Student: How does a binder grip a surface crowded with lysines and arginines, with stretches of exposed backbone between them? Our target is a Tox-REase-7 domain-containing protein from Corynebacterium auriscanis.

The target sequence is MASGQGYVDHAAHWVDVLGLASHVKNKQLQRQIDALTPQQKGALGESIAKDTFAGQFDEANPRSSYAAISGKTRITDITLNNQSIVETKFVKKQGLTSQLKDGIAQAKAEKAAYHLVTAPETKLSGPLQTAIAEGQVVHHTMSESAIARTITTL

The starting design, a 91-residue minibinder, is QDDYYDFEVEGGKIIVEIQYDDGTTKELELVMNRPNGDNPIKRASAFQEDGKYVIELEYKDGSVEEEELPSNIKTEEDVIKAGQEVIEEFQ

Modelled complex:
């Protein structure tokens, strides 16, 4: 959805860049990210995750569904050939949500890994940091160069 | 304060989980004001940055969008109410 507020205020943009949550450190790249549509942001994250795990999943059918212990049917972003789950979160902050808890439990039941791919500056909640430290989640960050390159193909 | 609010949209209800810096959590369930509406939002996350609350929206189609919440939020109840209001704007 295109914004109806298309005016540019250099002072406001400067304040937004200074000290606010971000996907990346590079401020010019962050401005490019901020100009993307919601659909483009989703596609960017998905593309980078697929590149990261290239050769390890069925490119034609990357997603799978599972009946989660929470009682919900969940759909993975990518299910690897070894049954590991990959979840991509192109966000400024990520917590240990019900979706992630379900995915962690599912990967454990399959004796496989749970991979979380985020932007390089994504902040992680305390519970999520703990899950990563305890080995429940394998955390990957996208490189800024990968983000910059992927934006050109959106 | 690095509190993290997760809003999961589920059939006329919103499941809210608050994650605190000390690793504890609090969970509650909201009944939507318009429970019969179709909502394109799958989930949302609210958190504080530089004294302001932001909400990140994840749509069912995989799209992601960000909005600022009102600047005068003071309490957990304020964040929860604001998050529900933003989500319900899409119905």
């Amino acid at each position: 959805m295109a914004s109806g507020q298309g005016y540019v205020d250099h002072a406001a943009h400067w304040v937004d860049v200074l000290g606010l949550a971000s996907h990346v450190k590079n401020k010019q790249l962050q401005r490019q990210i901020d100009a993307l549509t919601p659909q483009q942001k989703g596609a960017l994250g998905e593309s980078i995750a697929k590149d990261t795990f290239a050769g390890q999943f069925d490119e034609a059918n990357p997603r799978s569904s599972y009946a989660a212990i929470s009682g919900k049917t969940r759909i993975t972003d990518i299910t690897l050939n070894n049954q590991s789950i990959v979840e991509t979160k192109f966000v400024k902050k990520q917590g240990l949500t019900s979706q992630l808890k379900d995915g962690i439990a599912q990967a454990k039941a399959e004796k496989a890994a749970y991979h979380l791919v985020t932007a390089p500056e994504t902040k992680l909640s305390g519970p999520l940091q703990t899950a990563i430290a305890e080995g429940q989640v394998v955390h990957h960050t996208m490189s800024e160069s990968a983000i910059a390159r992927t934006i050109t193909t959106l | 304060q690095d509190d993290y609010y997760d809003f999961e949209v589920e059939g006329g209800k919103i499941i809210v989980e608050i994650q605190y810096d000390d690793g504890t959590t609090k969970e509650l369930e909201l009944v939507m004001n318009r429970p019969n509406g179709d909502n394109p939002i799958k989930r949302a996350s609210a958190f504080q940055e530089d004294g302001k609350y932001v909400i990140e929206l994840e749509y069912k189609d995989g799209s992601v969008e960000e909005e600022e919440l009102p600047s005068n939020i003071k309490t957990e109840e304020d964040v929860i109410k604001a998050g529900q209001e933003v989500i319900e704007e899409f119905q």

Tutor: It has to balance charge, hydrogen bonding and shape. Every structure and binding change we discuss is a computed prediction, not a measurement. Each candidate is built on the working design, the best so far, and compared with it.

Student: Binder E49 rests against target L20 and A21, hydrogen-bonding to the A21 backbone. Binder S63 lies against target P38 and Q39, hydrogen-bonding to Q39. Are E49R and S63N likely to strengthen binding?

Tutor: No, they probably weaken it greatly, and no reliable complex emerges. Arginine may be unwelcome near target K92, but either substitution could be responsible.

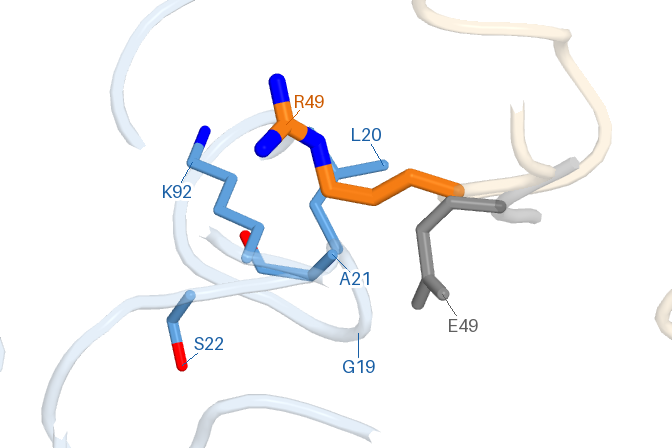
E49R is overlaid on the earlier pose near target L20, A21 and K92, with the old side chain gray, the new one orange and target residues blue. These views use one predicted model apiece and draw its polar contacts as dashes; only those that persist from model to model count as bonds in the text.

Student: Binder E66 lies against target K92 and forms a salt bridge with it. True or false: E66Q would boost affinity.

Tutor: False; predicted affinity falls sharply, and the binder's placement becomes uncertain. Glutamine keeps nearly the same shape but has no charge, which suggests the charge is what matters.

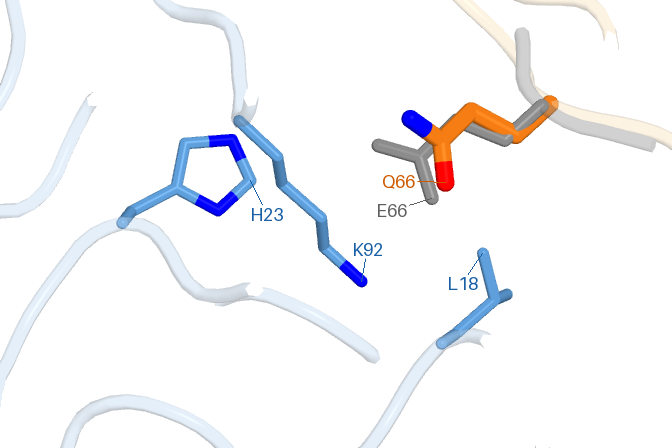
E66Q is shown with target L18, H23 and K92.

Student: Binder E8 forms salt bridges with target K72 and R74, while binder R43 sits near the like charge of target K89. Do E8L and R43L bring about stronger binding?

Tutor: No, modelled binding weakens severely, with no dependable pose. Losing the salt bridges may outweigh any relief from repulsion, though the two effects can't be separated.

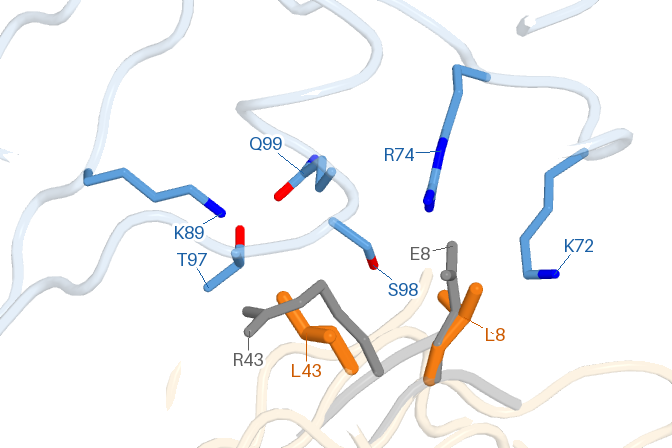
E8L and R43L are shown with target K72, R74 and K89.

Student: Binder E17 pairs with target K101. Binder E56 sits against target V91 and K92 and hydrogen-bonds to the backbone of K92 and K93. Any binding benefit from E17H with E56L?

Tutor: None. The pair is a large predicted liability, and the docking is unresolved. Both negative charges go, and leucine's side chain cannot accept hydrogen bonds, so there is more than one plausible cause.

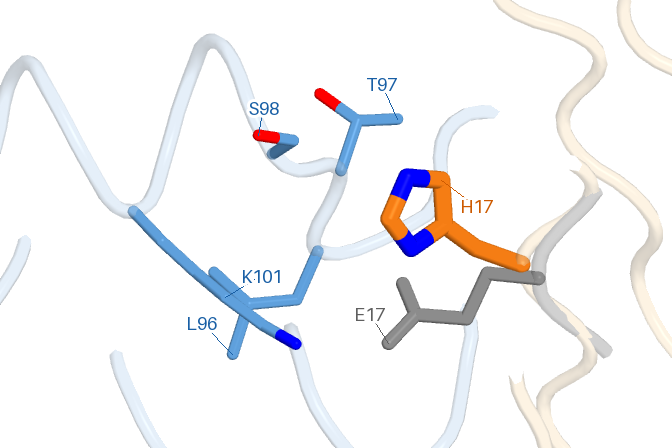
E17H is overlaid on the earlier pose beside target S98 and K101.

Student: Binder E17 still pairs with target K101, and E49 still meets target L20 and A21. Are E17I and E49W likely to strengthen binding?

Tutor: No, they probably make it much weaker, and the model settles on no clear arrangement. Two acids become hydrophobic residues, presumably a poor trade for their polar contacts.

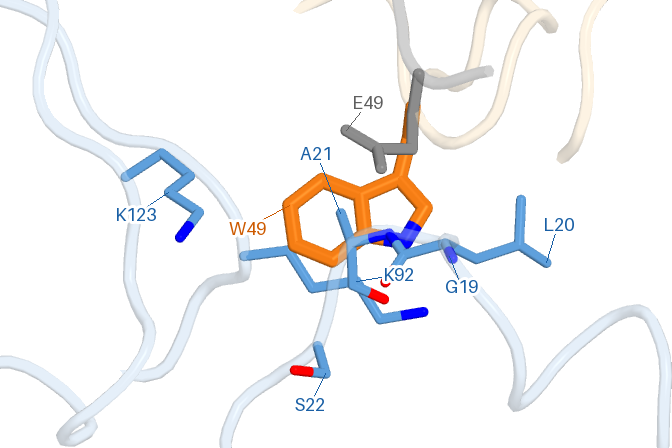
E49W is overlaid on the earlier pose near target L20, A21 and K92.

Student: Binder F47 leans on target K92 and K93, and binder E65 on target P38. True or false: F47A with E65A would raise affinity.

Tutor: False; computed affinity drops steeply, leaving no trustworthy pose. Alanine probably removes useful contact surface at one or both positions. A lysine's long carbon stem can nestle against an aromatic ring, and a methyl group offers far less.

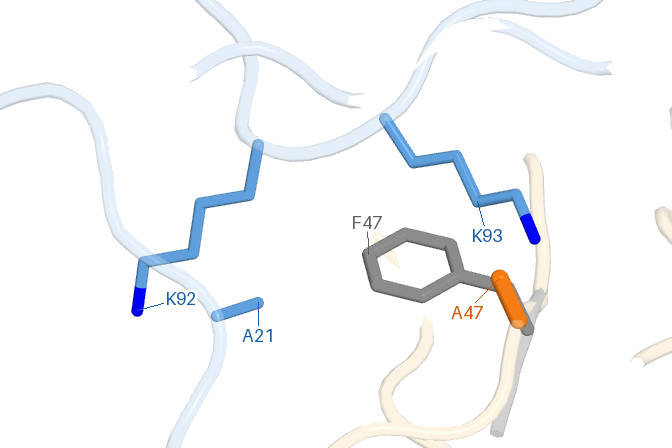
F47A is overlaid on the earlier pose beside target K92 and K93.

Student: Take those same positions, F47 against the target lysines and E65 against target P38. Do F47D and E65V give stronger binding?

Tutor: No, predicted binding is far weaker. D47 does form salt bridges with target K93 and K123, but V65 only grazes target P38, and the binder shifts. Binder D2 loses its backbone hydrogen bond to target K93, E8 its packing on target K72, and E49 its packing on target L20. New salt bridges apparently don't make up for the disturbed fit.

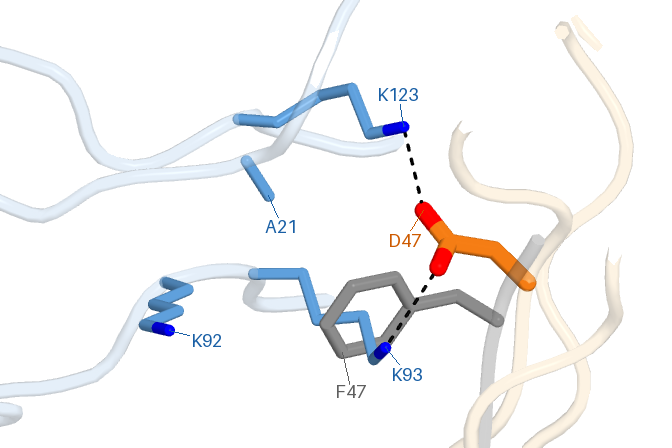
F47D is shown with target K92, K93 and K123.

Student: Binder D6, on the first strand, rests against target T97. Any binding benefit from D6Y?

Tutor: Yes, a large predicted benefit, and this becomes the working design. Y6 also rests against T97. Elsewhere, binder E8 gains a hydrogen bond to target S98, E17 one to the S98 backbone, and R43 one to target Q99, while binder Q19 loses touch with target P127. The broad ring may seat this region better, helping its neighbors reach their partners.

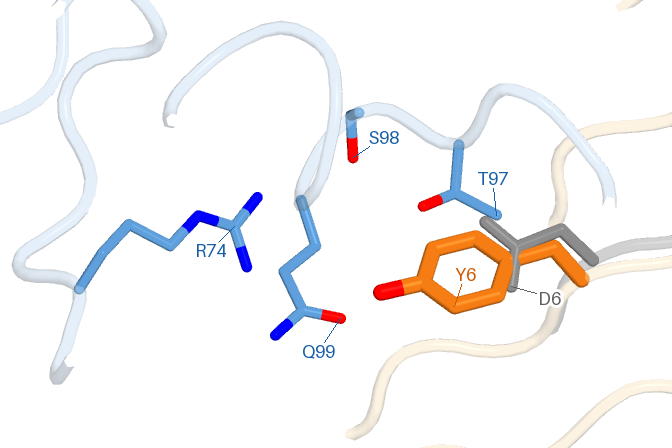
D6Y is shown with target R74, T97, S98 and Q99.

Student: Now binder Y6 lies on target T97. Is Y6R likely to strengthen binding?

Tutor: No, it probably weakens it drastically, and no convincing complex forms. Tyrosine beats both aspartate and arginine here, so an uncharged, flat side chain seems to suit this patch. Y6 stays.

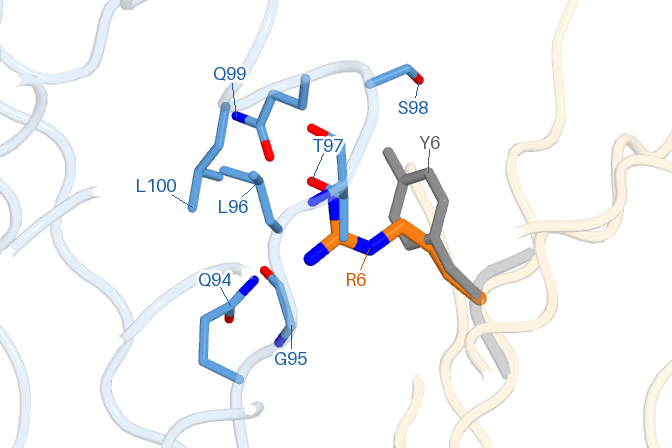
Y6R is overlaid on the earlier pose near target T97, S98 and Q99.

Student: Binder E8 now touches target K72, pairs with R74 and hydrogen-bonds to S98. Binder E49 still holds target L20 and A21. True or false: E8D with E49K would boost affinity.

Tutor: False; expected affinity plunges, and the binding mode is unclear. Aspartate may be too short at position 8, or lysine may be repelled at position 49. This candidate can't distinguish them.

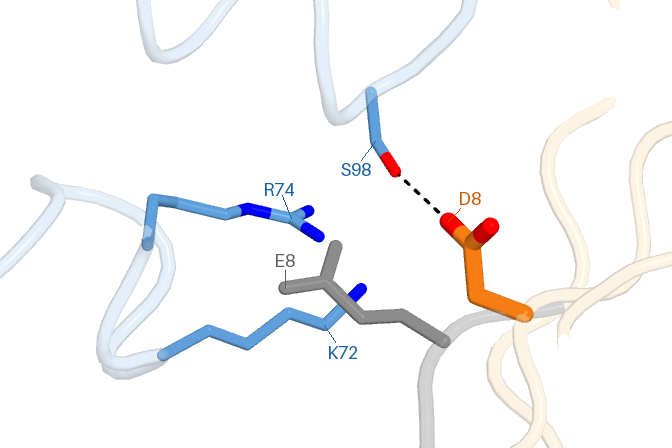
E8D is shown with target K72, R74 and S98.

Student: Binder D2 has a backbone hydrogen bond and a salt bridge to target K93, and binder F47 presses on that same lysine. Do D2N and F47M bring about stronger binding?

Tutor: No, modelled binding is much weaker, without a credible pose. K93 loses both a countercharge and a rigid ring to lie against, and either loss might matter.

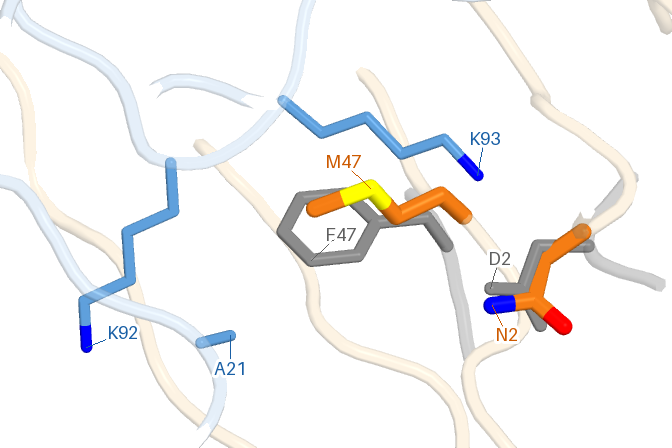
F47M and D2N are overlaid on the earlier pose near target K92 and K93.

Student: Binder D3 just brushes target K93. Binder Y4 lies along target K93, Q94 and G95, hydrogen-bonding to the G95 backbone. Any benefit from D3L with Y4F?

Tutor: None. They are a heavy predicted liability, and the binder's position is left in doubt. Phenylalanine lacks the hydroxyl for that hydrogen bond, a plausible cause, but D3L also removes an acid near a lysine.

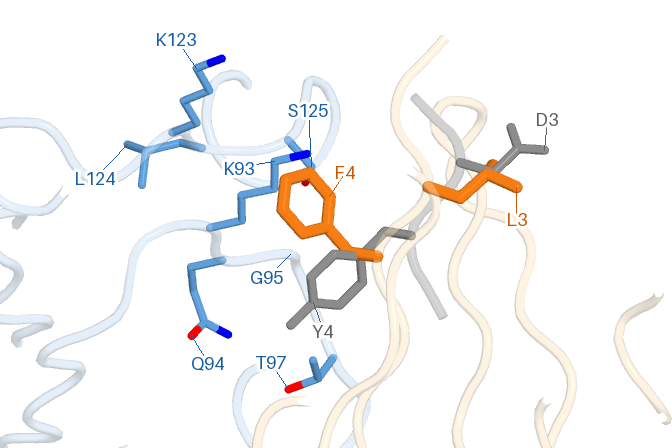
Y4F and D3L are shown with target K93, Q94 and G95.

Student: Binder E56 contacts target V91 and K92 and hydrogen-bonds to the K92 backbone. Is E56K likely to strengthen binding?

Tutor: No, it probably weakens it a great deal, and no pose is well supported. Like the earlier leucine, lysine cannot accept a backbone hydrogen bond with its side chain. It also brings positive charge to a lysine-rich loop.

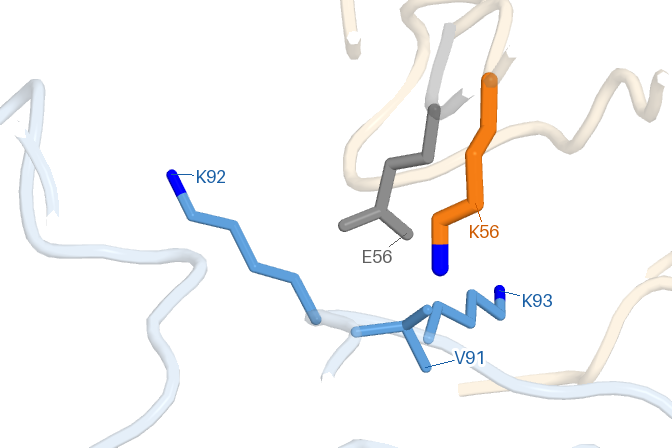
E56K is overlaid on the earlier pose beside target V91, K92 and K93.

Student: Back to binder E8, which contacts target K72, R74 and S98. True or false: E8Y would raise affinity.

Tutor: False; predicted affinity falls a long way, with no secure placement. Tyrosine cannot replace the salt bridge to R74. Leucine and aspartate also fare badly here, though alongside other substitutions, so glutamate's charge and reach may both count.

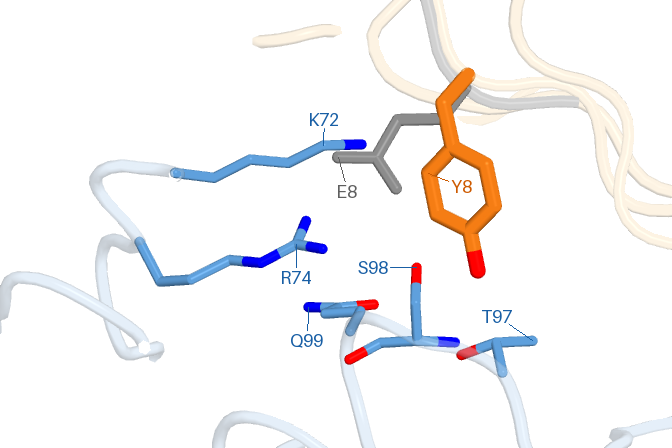
E8Y is overlaid on the earlier pose near target K72, R74 and S98.

Student: Binder E17 now hydrogen-bonds to the side chain and backbone of target S98, and binder S63 sits against target P38 and Q39. Do E17R and S63A give stronger binding?

Tutor: No, computed binding weakens markedly, and the complex is poorly defined. Arginine donates hydrogen bonds where glutamate accepts them, which could spoil the grip on S98, although S63A may contribute.

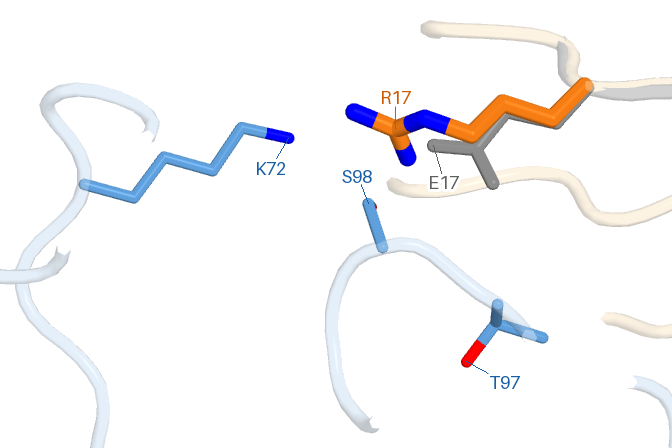
E17R is overlaid on the earlier pose near target K72, T97 and S98.

Student: Binder G62 makes only glancing contact with target G42. Binder V64 touches target K41 and shares a backbone-to-backbone hydrogen bond with target P38. Any binding benefit from G62K with V64I?

Tutor: Yes, a clear predicted benefit, and both join Y6 in the working design. K62 forms salt bridges with target D77 and E87, an acidic spot on this otherwise basic surface. I64 keeps the backbone bond and now meets target F90. Charge pairing and added hydrophobic contact could each help, and neither is tested alone.

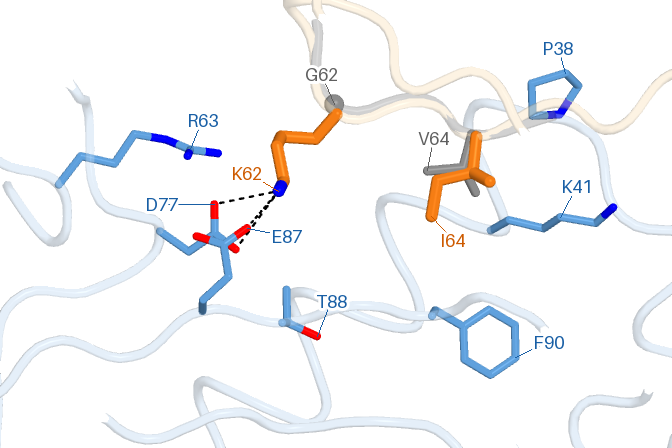
V64I and G62K are shown with target P38, D77, E87 and F90.

Student: Binder Q19 lies against target G95 and L96, hydrogen-bonding to the L96 backbone and to S125. Binder E49 now touches target A21 and pairs with K92. Are Q19E and E49D likely to strengthen binding?

Tutor: Yes, likely, by a clear margin, and both are kept. E19 retains those hydrogen bonds and now rests on target P127. D49 gives up the salt bridge but meets target L20 and A21 and hydrogen-bonds to the A21 backbone. Binder I64 also picks up target K41. The extra negative charge or the shorter acid's fit may help, but the credit can't be assigned.

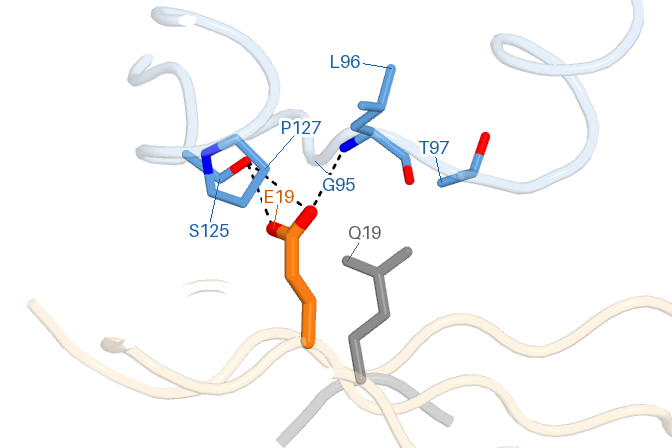
Q19E is shown with target G95, L96, S125 and P127.

Student: Which design is best overall?

Tutor: That one, carrying D6Y, Q19E, E49D, G62K and V64I. It is predicted to bind far better than the starting design, with a confidently modelled interface.

Its sequence is QDDYYYFEVEGGKIIVEIEYDDGTTKELELVMNRPNGDNPIKRASAFQDDGKYVIELEYKDKSIEEEELPSNIKTEEDVIKAGQEVIEEFQ

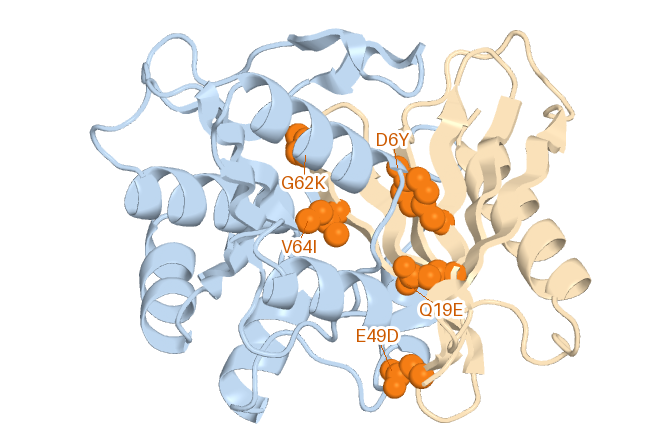
The final complex has the target in pale blue, the binder in pale orange and the side chains that differ from the start as orange spheres.

Student: So what does this target want from a binder?

Tutor: The predictions favor acids facing its basic residues and exposed backbone. Single substitutions support binder E8 at target R74, E66 at target K92 and E56 at the backbone of target K92 and K93. They also support tyrosine at binder position 6, against target T97.

With less direct evidence, they favor aromatic Y4 and F47 around target K93, and acids at binder positions 17, 19 and 49 to hydrogen-bond with target S98, L96 and A21, respectively. Binder K62 suits target D77 and E87, with hydrophobic I64 beside target F90.

They disfavor neutralizing or reversing the anchoring acids, placing positive charge at position 6, and trading aromatic packing for salt bridges that come with a shifted pose. Each charge should match its local partner.